An exposed strand bearing tryptophans, set beside a helix and loops that carry both positive and negative charge, poses a mixed chemical problem: a binder has to cover nonpolar surface without leaving polar groups buried and unpaired. The target presenting this site was a DUF5615 domain-containing protein from Acidimicrobiia, and the starting design was an 89-residue minibinder. All structures and binding effects described here were computed, and none was measured.

Target sequence: MKLLLDEMHSPTVARVLQESGHDVHAVSSDPLLRGMADADLLLFAAETHRAIVTENVRDFAKLISRRATLDAPHPNVIFTGRNRFNRRTAAYPANLIAALDHFLRQPPVEGHSWVWWLQAPS

Starting binder sequence: DLFKRIFASILFNFGVPYDDDDDDDDDDDEDDEDEDDDKAAFDANFAIAAQRMKRAGISPAIIKEFRASKPEMYRKFRAKLRRHRRQQQ

Backbone model:
């Protein structure tokens, strides 16, 4: 499974997961993707078969809902709750890295067009 | 029951285990911080479920009935989600 890490998340997350052998691309590390509108990023993720990892739940969920209603393509999405994966705490980004590593090794969802709320590691 | 299985699947995507209890907890104690996000994420999962039903050849009459169930399904979803989150505190 391939991931696209939204710009708000630390690029350290992508780097550590890549070192563990996962295919993770970071928006923050790609000049062609930085500043891209959410709708365009969603299409890029669908075209490249990457699940988007984002804490911007409302905006991406609304885009997904509209596309599903129109029977249009959309990527898989992993939502990171702001309380669970709080970027202002010392636990971040290690907690997110651990949760994504576990998810990628034992995915609870498969196939296309799913929306998953990322759980704590364990 | 197709709708029950779909409801359980939506709960699963939020990490909420489905129990088969009759759930009468219409609790108006709201969690203000995440309500818009939770509603939006539920709406996305609900729309995806309707799309999957259509692609699987489920009749339009059944899909219409599924869509009509959305307000009640959200009410039940929200109650279970809030109860689950409180139990984790």

In the starting model, binder residues 12 to 14, on the first helix, met the target strand around W116. The second helix ran from target R58 toward D71. Each step made one replacement in the reference, meaning the best design up to that point.

Step 1 changed D to M at position 38, in the binder's second helix, where the aspartate only grazed target W117. The replacement was predicted to be strongly beneficial, and the variant became the reference. M38 packed against W117, while binder D37 lost its hydrogen bond to the backbone of target R58. A flexible, nonpolar thioether probably suited the indole ring better than a carboxylate, which is costly to strip of water.

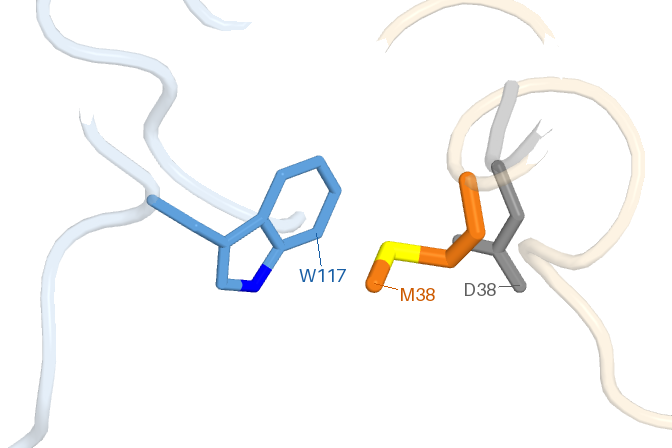
D to M at position 38 is shown with target W117, with the old side chain in gray, the new one in orange and the target in blue. These views use one predicted model apiece and draw its polar contacts as dashes; the text counts only contacts that most of the models share.

Step 2 changed N to G at position 13, in the first helix. The asparagine hydrogen-bonded to the backbone of target V115, lay against W116 and shared a main-chain hydrogen bond with W117. This was expected to reduce affinity sharply, and N13 was kept. Glycine preserved only the main-chain bond, and binder I48 lost contact with target S113. Removing the side chain likely cost both a polar anchor on the strand and cover for the tryptophan.

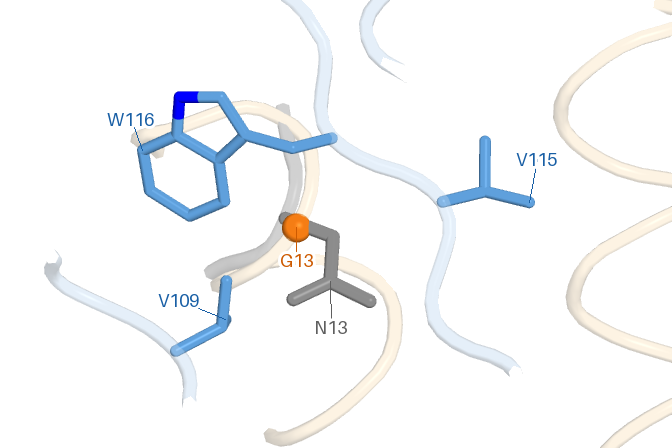
N to G at position 13 is shown with target V109, V115 and W116.

In step 3, the replacement was N to W at position 45, a second-helix residue in marginal contact with target V115. It was predicted to be highly deleterious and was discarded. The tryptophan found no stable partner on the target, and the backbone of binder A44 lost a hydrogen bond to target S65. The large ring may have disturbed the seating of the helix while adding nothing in return.

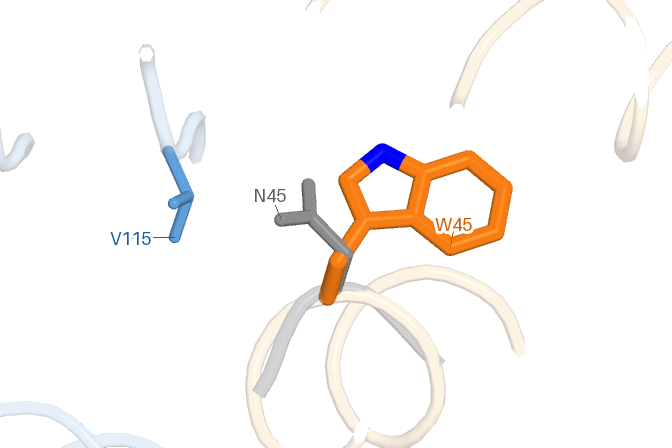
N to W at position 45 appears beside target V115.

Step 4 changed A to P at position 47, where the second helix rested on target S65. The change was expected to hurt considerably, so the reference stood. Proline touched target S65 and A68, and binder D34 gained contact with target N83, but binder A44 lost both its packing on target I64 and its backbone bond to S65. Proline lacks an amide hydrogen and probably distorted the helix, outweighing the added contacts.

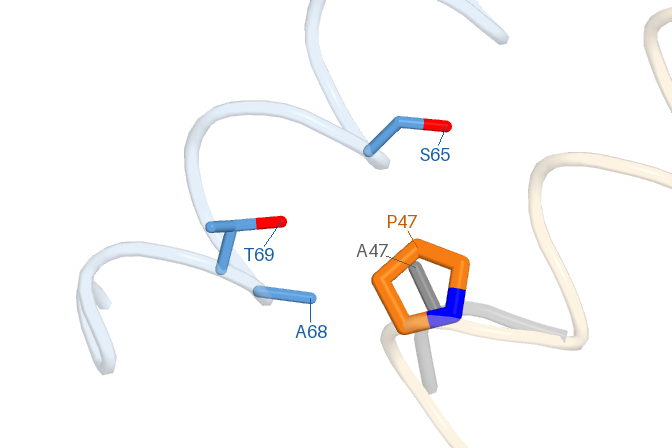
A to P at position 47 is shown with target S65, A68 and T69.

Step 5 changed A to G at position 47, removing the methyl group that lay against target S65. This was predicted to be strongly deleterious, and alanine was retained. Glycine merely brushed target A68, and the bond between binder A44 and target S65 disappeared again. Glycine and proline both favor helices poorly, which suggested that this position needed to hold a regular helical backbone against the target.

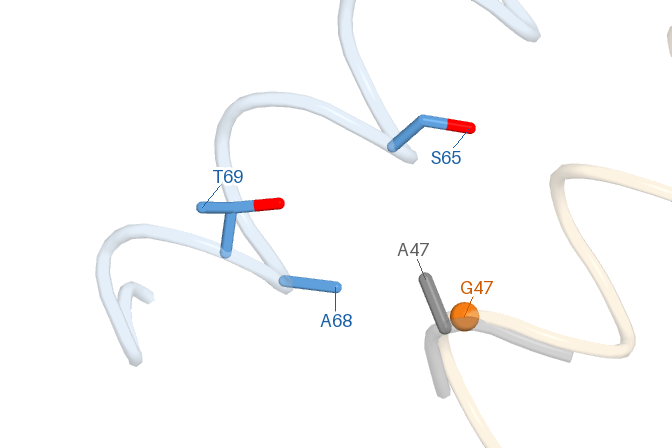
A to G at position 47 is drawn with target S65, A68 and T69.

Step 6 changed N to W at position 13, replacing the amide that bonded to the target V115 backbone and contacted W116. The replacement was expected to reduce affinity greatly and was not carried forward. Tryptophan maintained the W116 packing and the main-chain bond with target W117, but the V115 bond was lost, as was contact between binder I48 and target S113. Because glycine shared these losses, the likely lesson was that packing could not substitute for the asparagine's hydrogen bond.

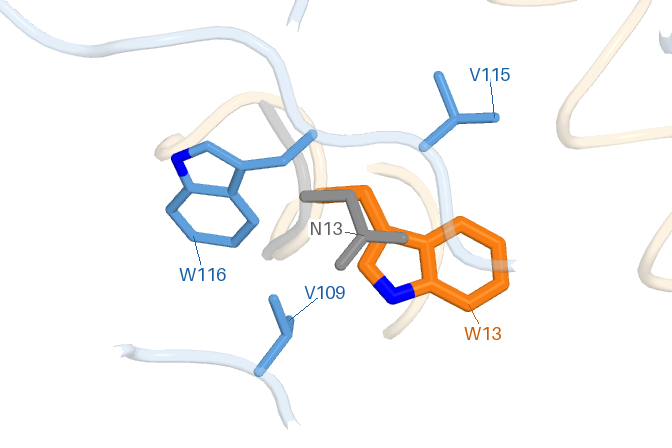
N to W at position 13 appears with target V109, V115 and W116.

Step 7 changed E to H at position 33, a second-helix residue that only skimmed target loop residue N83. The effect was predicted to be neutral, leaving the reference unchanged. Histidine made the same faint contact, so neither side chain appeared to contribute much in this setting.

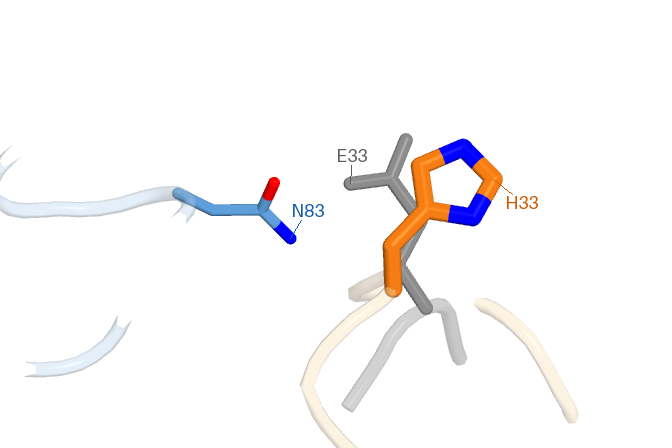
E to H at position 33 is shown beside target N83.

In step 8, the replacement was A to S at position 47, the residue resting on target S65. It was expected neither to help nor to hurt, and was not adopted. Serine kept the S65 contact, although binder Q51 no longer packed against target D71. Unlike proline and glycine, serine preserved the backbone bond from binder A44 to S65, consistent with a need for a small residue that left the helix in place.

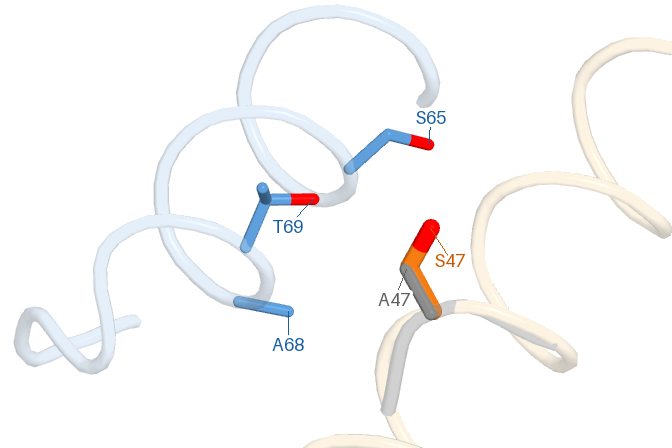
A to S at position 47 is shown with target S65, A68 and T69.

Step 9 changed F to Y at position 14, in the first helix, where the ring lay on target W117 and the backbone hydrogen-bonded to Q119. The added hydroxyl was predicted to be strongly deleterious, and phenylalanine stayed. Tyrosine retained both interactions. Binder Q51 lost its packing on target D71, but that had also happened in step 8 without penalty, so the contacts did not explain the result.

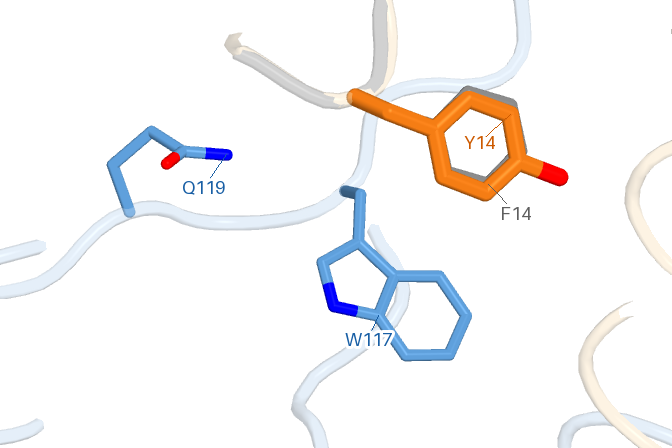
F to Y at position 14 is drawn with target W117 and Q119.

Step 10 changed Q to V at position 51, where the second-helix glutamine touched target A68 and D71 and hydrogen-bonded to the latter. Affinity was expected to stay about the same, and the reference was kept. Valine contacted only A68. The bond to D71 may have offered little net gain, as is common when water can satisfy the same polar groups.

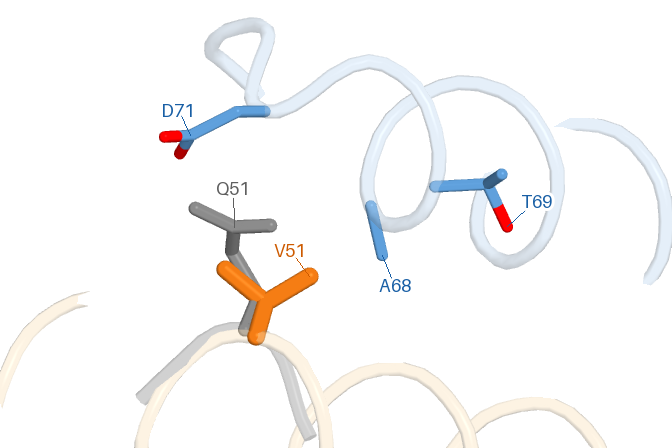
Q to V at position 51 is shown with target A68, T69 and D71.

Step 11 changed Q to R at position 51, again replacing the glutamine that engaged target A68 and D71. This was predicted to be neutral and was set aside. Arginine packed against target A68, D71 and H74 and hydrogen-bonded to H74 and S113. Meanwhile, binder I48 lost its contact with S113, and binder R52 lost its bond to that residue's backbone. The new interactions seemed to have been traded for existing ones.

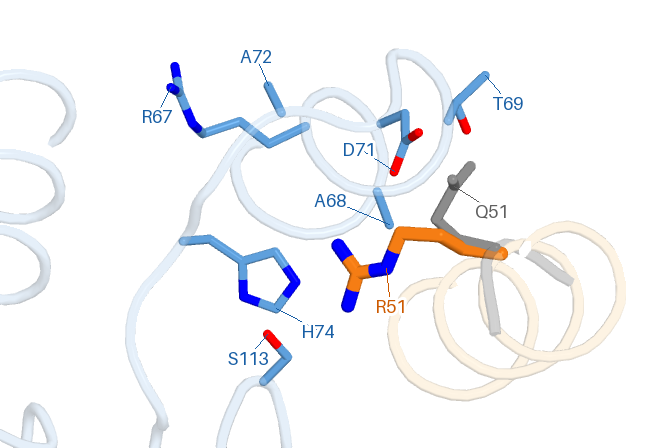
Q to R at position 51 appears among target residues including A68, D71, H74 and S113.

In step 12, the replacement was E to Q at position 33, where the glutamate scarcely reached target N83. Removing the charge was expected to make little difference to affinity, and E33 remained. Glutamine was just as loosely engaged, though binder D34 gained a hydrogen bond to N83. Together with the histidine variant, this suggested a tolerant position on this reference.

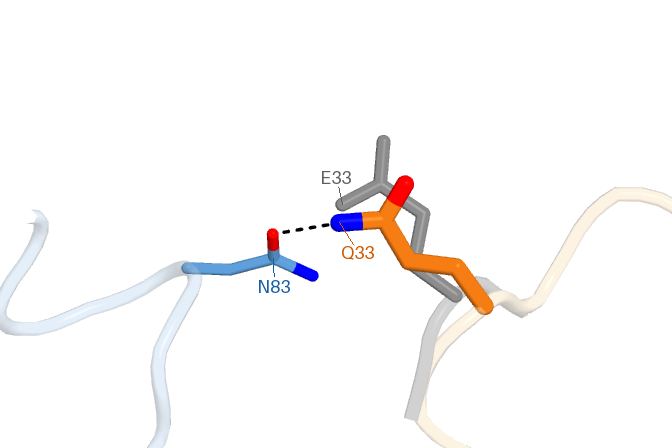
E to Q at position 33 is drawn beside target N83.

Step 13 changed D to L at position 36, in an acidic stretch of the second helix, where the aspartate made only glancing contact with target R58. The replacement was expected to enhance affinity, and the variant, which also carried M38, became the reference. Leucine packed against R58, binder E33 and D37 formed salt bridges to that arginine, and binder D34 contacted target N83. Leucine plausibly supported the arginine's aliphatic stem while neighboring carboxylates paired with its charged tip, although these contributions could not be separated.

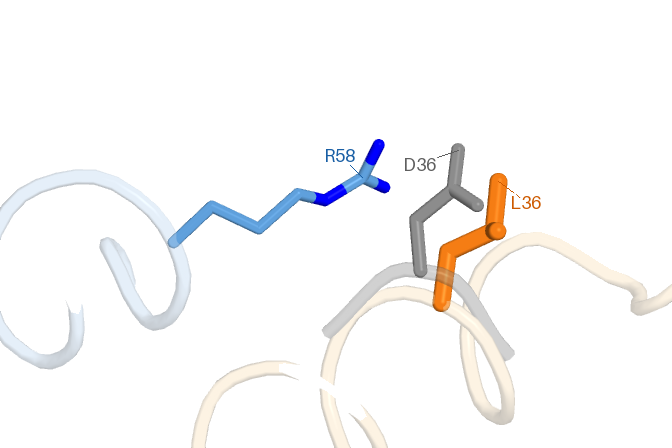
D to L at position 36 is shown with target R58.

Step 14 changed R to F at position 55, a second-helix arginine that formed a salt bridge with target D71. The outcome was predicted to be neutral, and R55 was kept. Phenylalanine lay against D71, and binder K54 took up both packing and a salt bridge with that aspartate. Binder Q51 switched its hydrogen bond from D71 to target H74. The lysine probably compensated for the missing arginine, so this step did not show that charge pairing was dispensable.

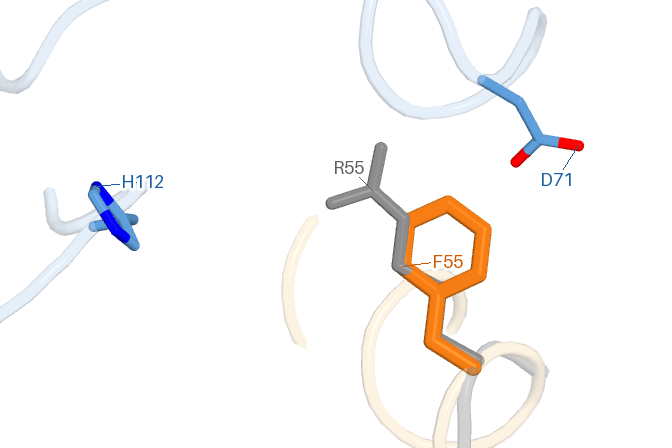
R to F at position 55 appears with target D71 and H112.

Step 15 changed Q to V at position 51, now on the reference containing L36, where glutamine still touched target A68 and D71 and bonded to D71. The replacement was again expected to leave affinity essentially unchanged and was not adopted. Valine kept only the A68 contact, supporting the inference that the glutamine's hydrogen bond added little.

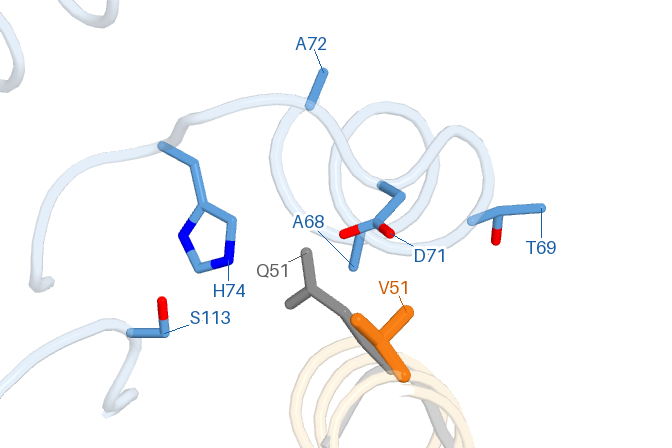
Q to V at position 51 is drawn among target residues including A68, D71, H74 and S113.

Step 16 changed I to V at position 48, where the second-helix isoleucine sat against target I64, H74 and S113. Shortening the side chain was predicted to be neutral, and the reference stood. Valine reached only S113, and binder R52 lost its bond to the S113 backbone. Binder N45, however, now packed against target V115 and hydrogen-bonded to its backbone, which may have offset those losses.

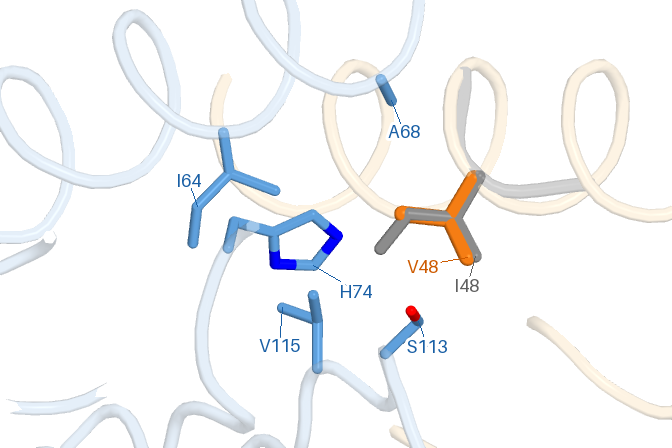
I to V at position 48 is shown with target I64, A68, H74, S113 and V115.

The best design combined D to M at position 38 with D to L at position 36. Together these replacements were expected to enhance affinity greatly over the starting design, and the interface was modelled with confidence.

Final binder sequence: DLFKRIFASILFNFGVPYDDDDDDDDDDDEDDEDELDMKAAFDANFAIAAQRMKRAGISPAIIKEFRASKPEMYRKFRAKLRRHRRQQQ

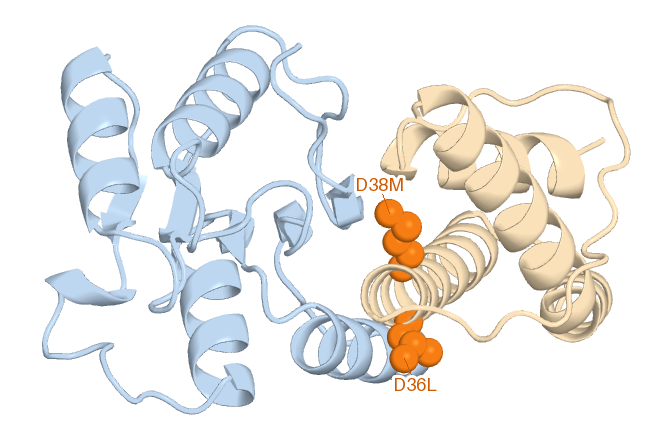
The whole final complex is shown with the target in pale blue, the binder in pale orange and the side chains that differ from the start as orange spheres.

Overall, the predictions favored nonpolar cover for the target's tryptophans, combined with hydrogen bonds to their strand. On the binder, this meant methionine rather than aspartate at position 38, phenylalanine rather than tyrosine at 14, and asparagine at 13 to reach the target V115 backbone. Binder F12 and A41 also covered these rings but were not varied. At target R58, the favored arrangement was leucine at binder position 36, with acidic neighbors at 33 and 37 supplying salt bridges. Against target S65, binder position 47 was best served by a small residue, alanine or serine.

Binder positions 48, 51 and 55 tolerated the replacements tried, as did position 33, though it was tested only before its salt bridge formed. The predictions argued against glycine or tryptophan at 13, a ring hydroxyl at 14, the bulk of tryptophan at 45, and helix-disrupting proline or glycine at 47.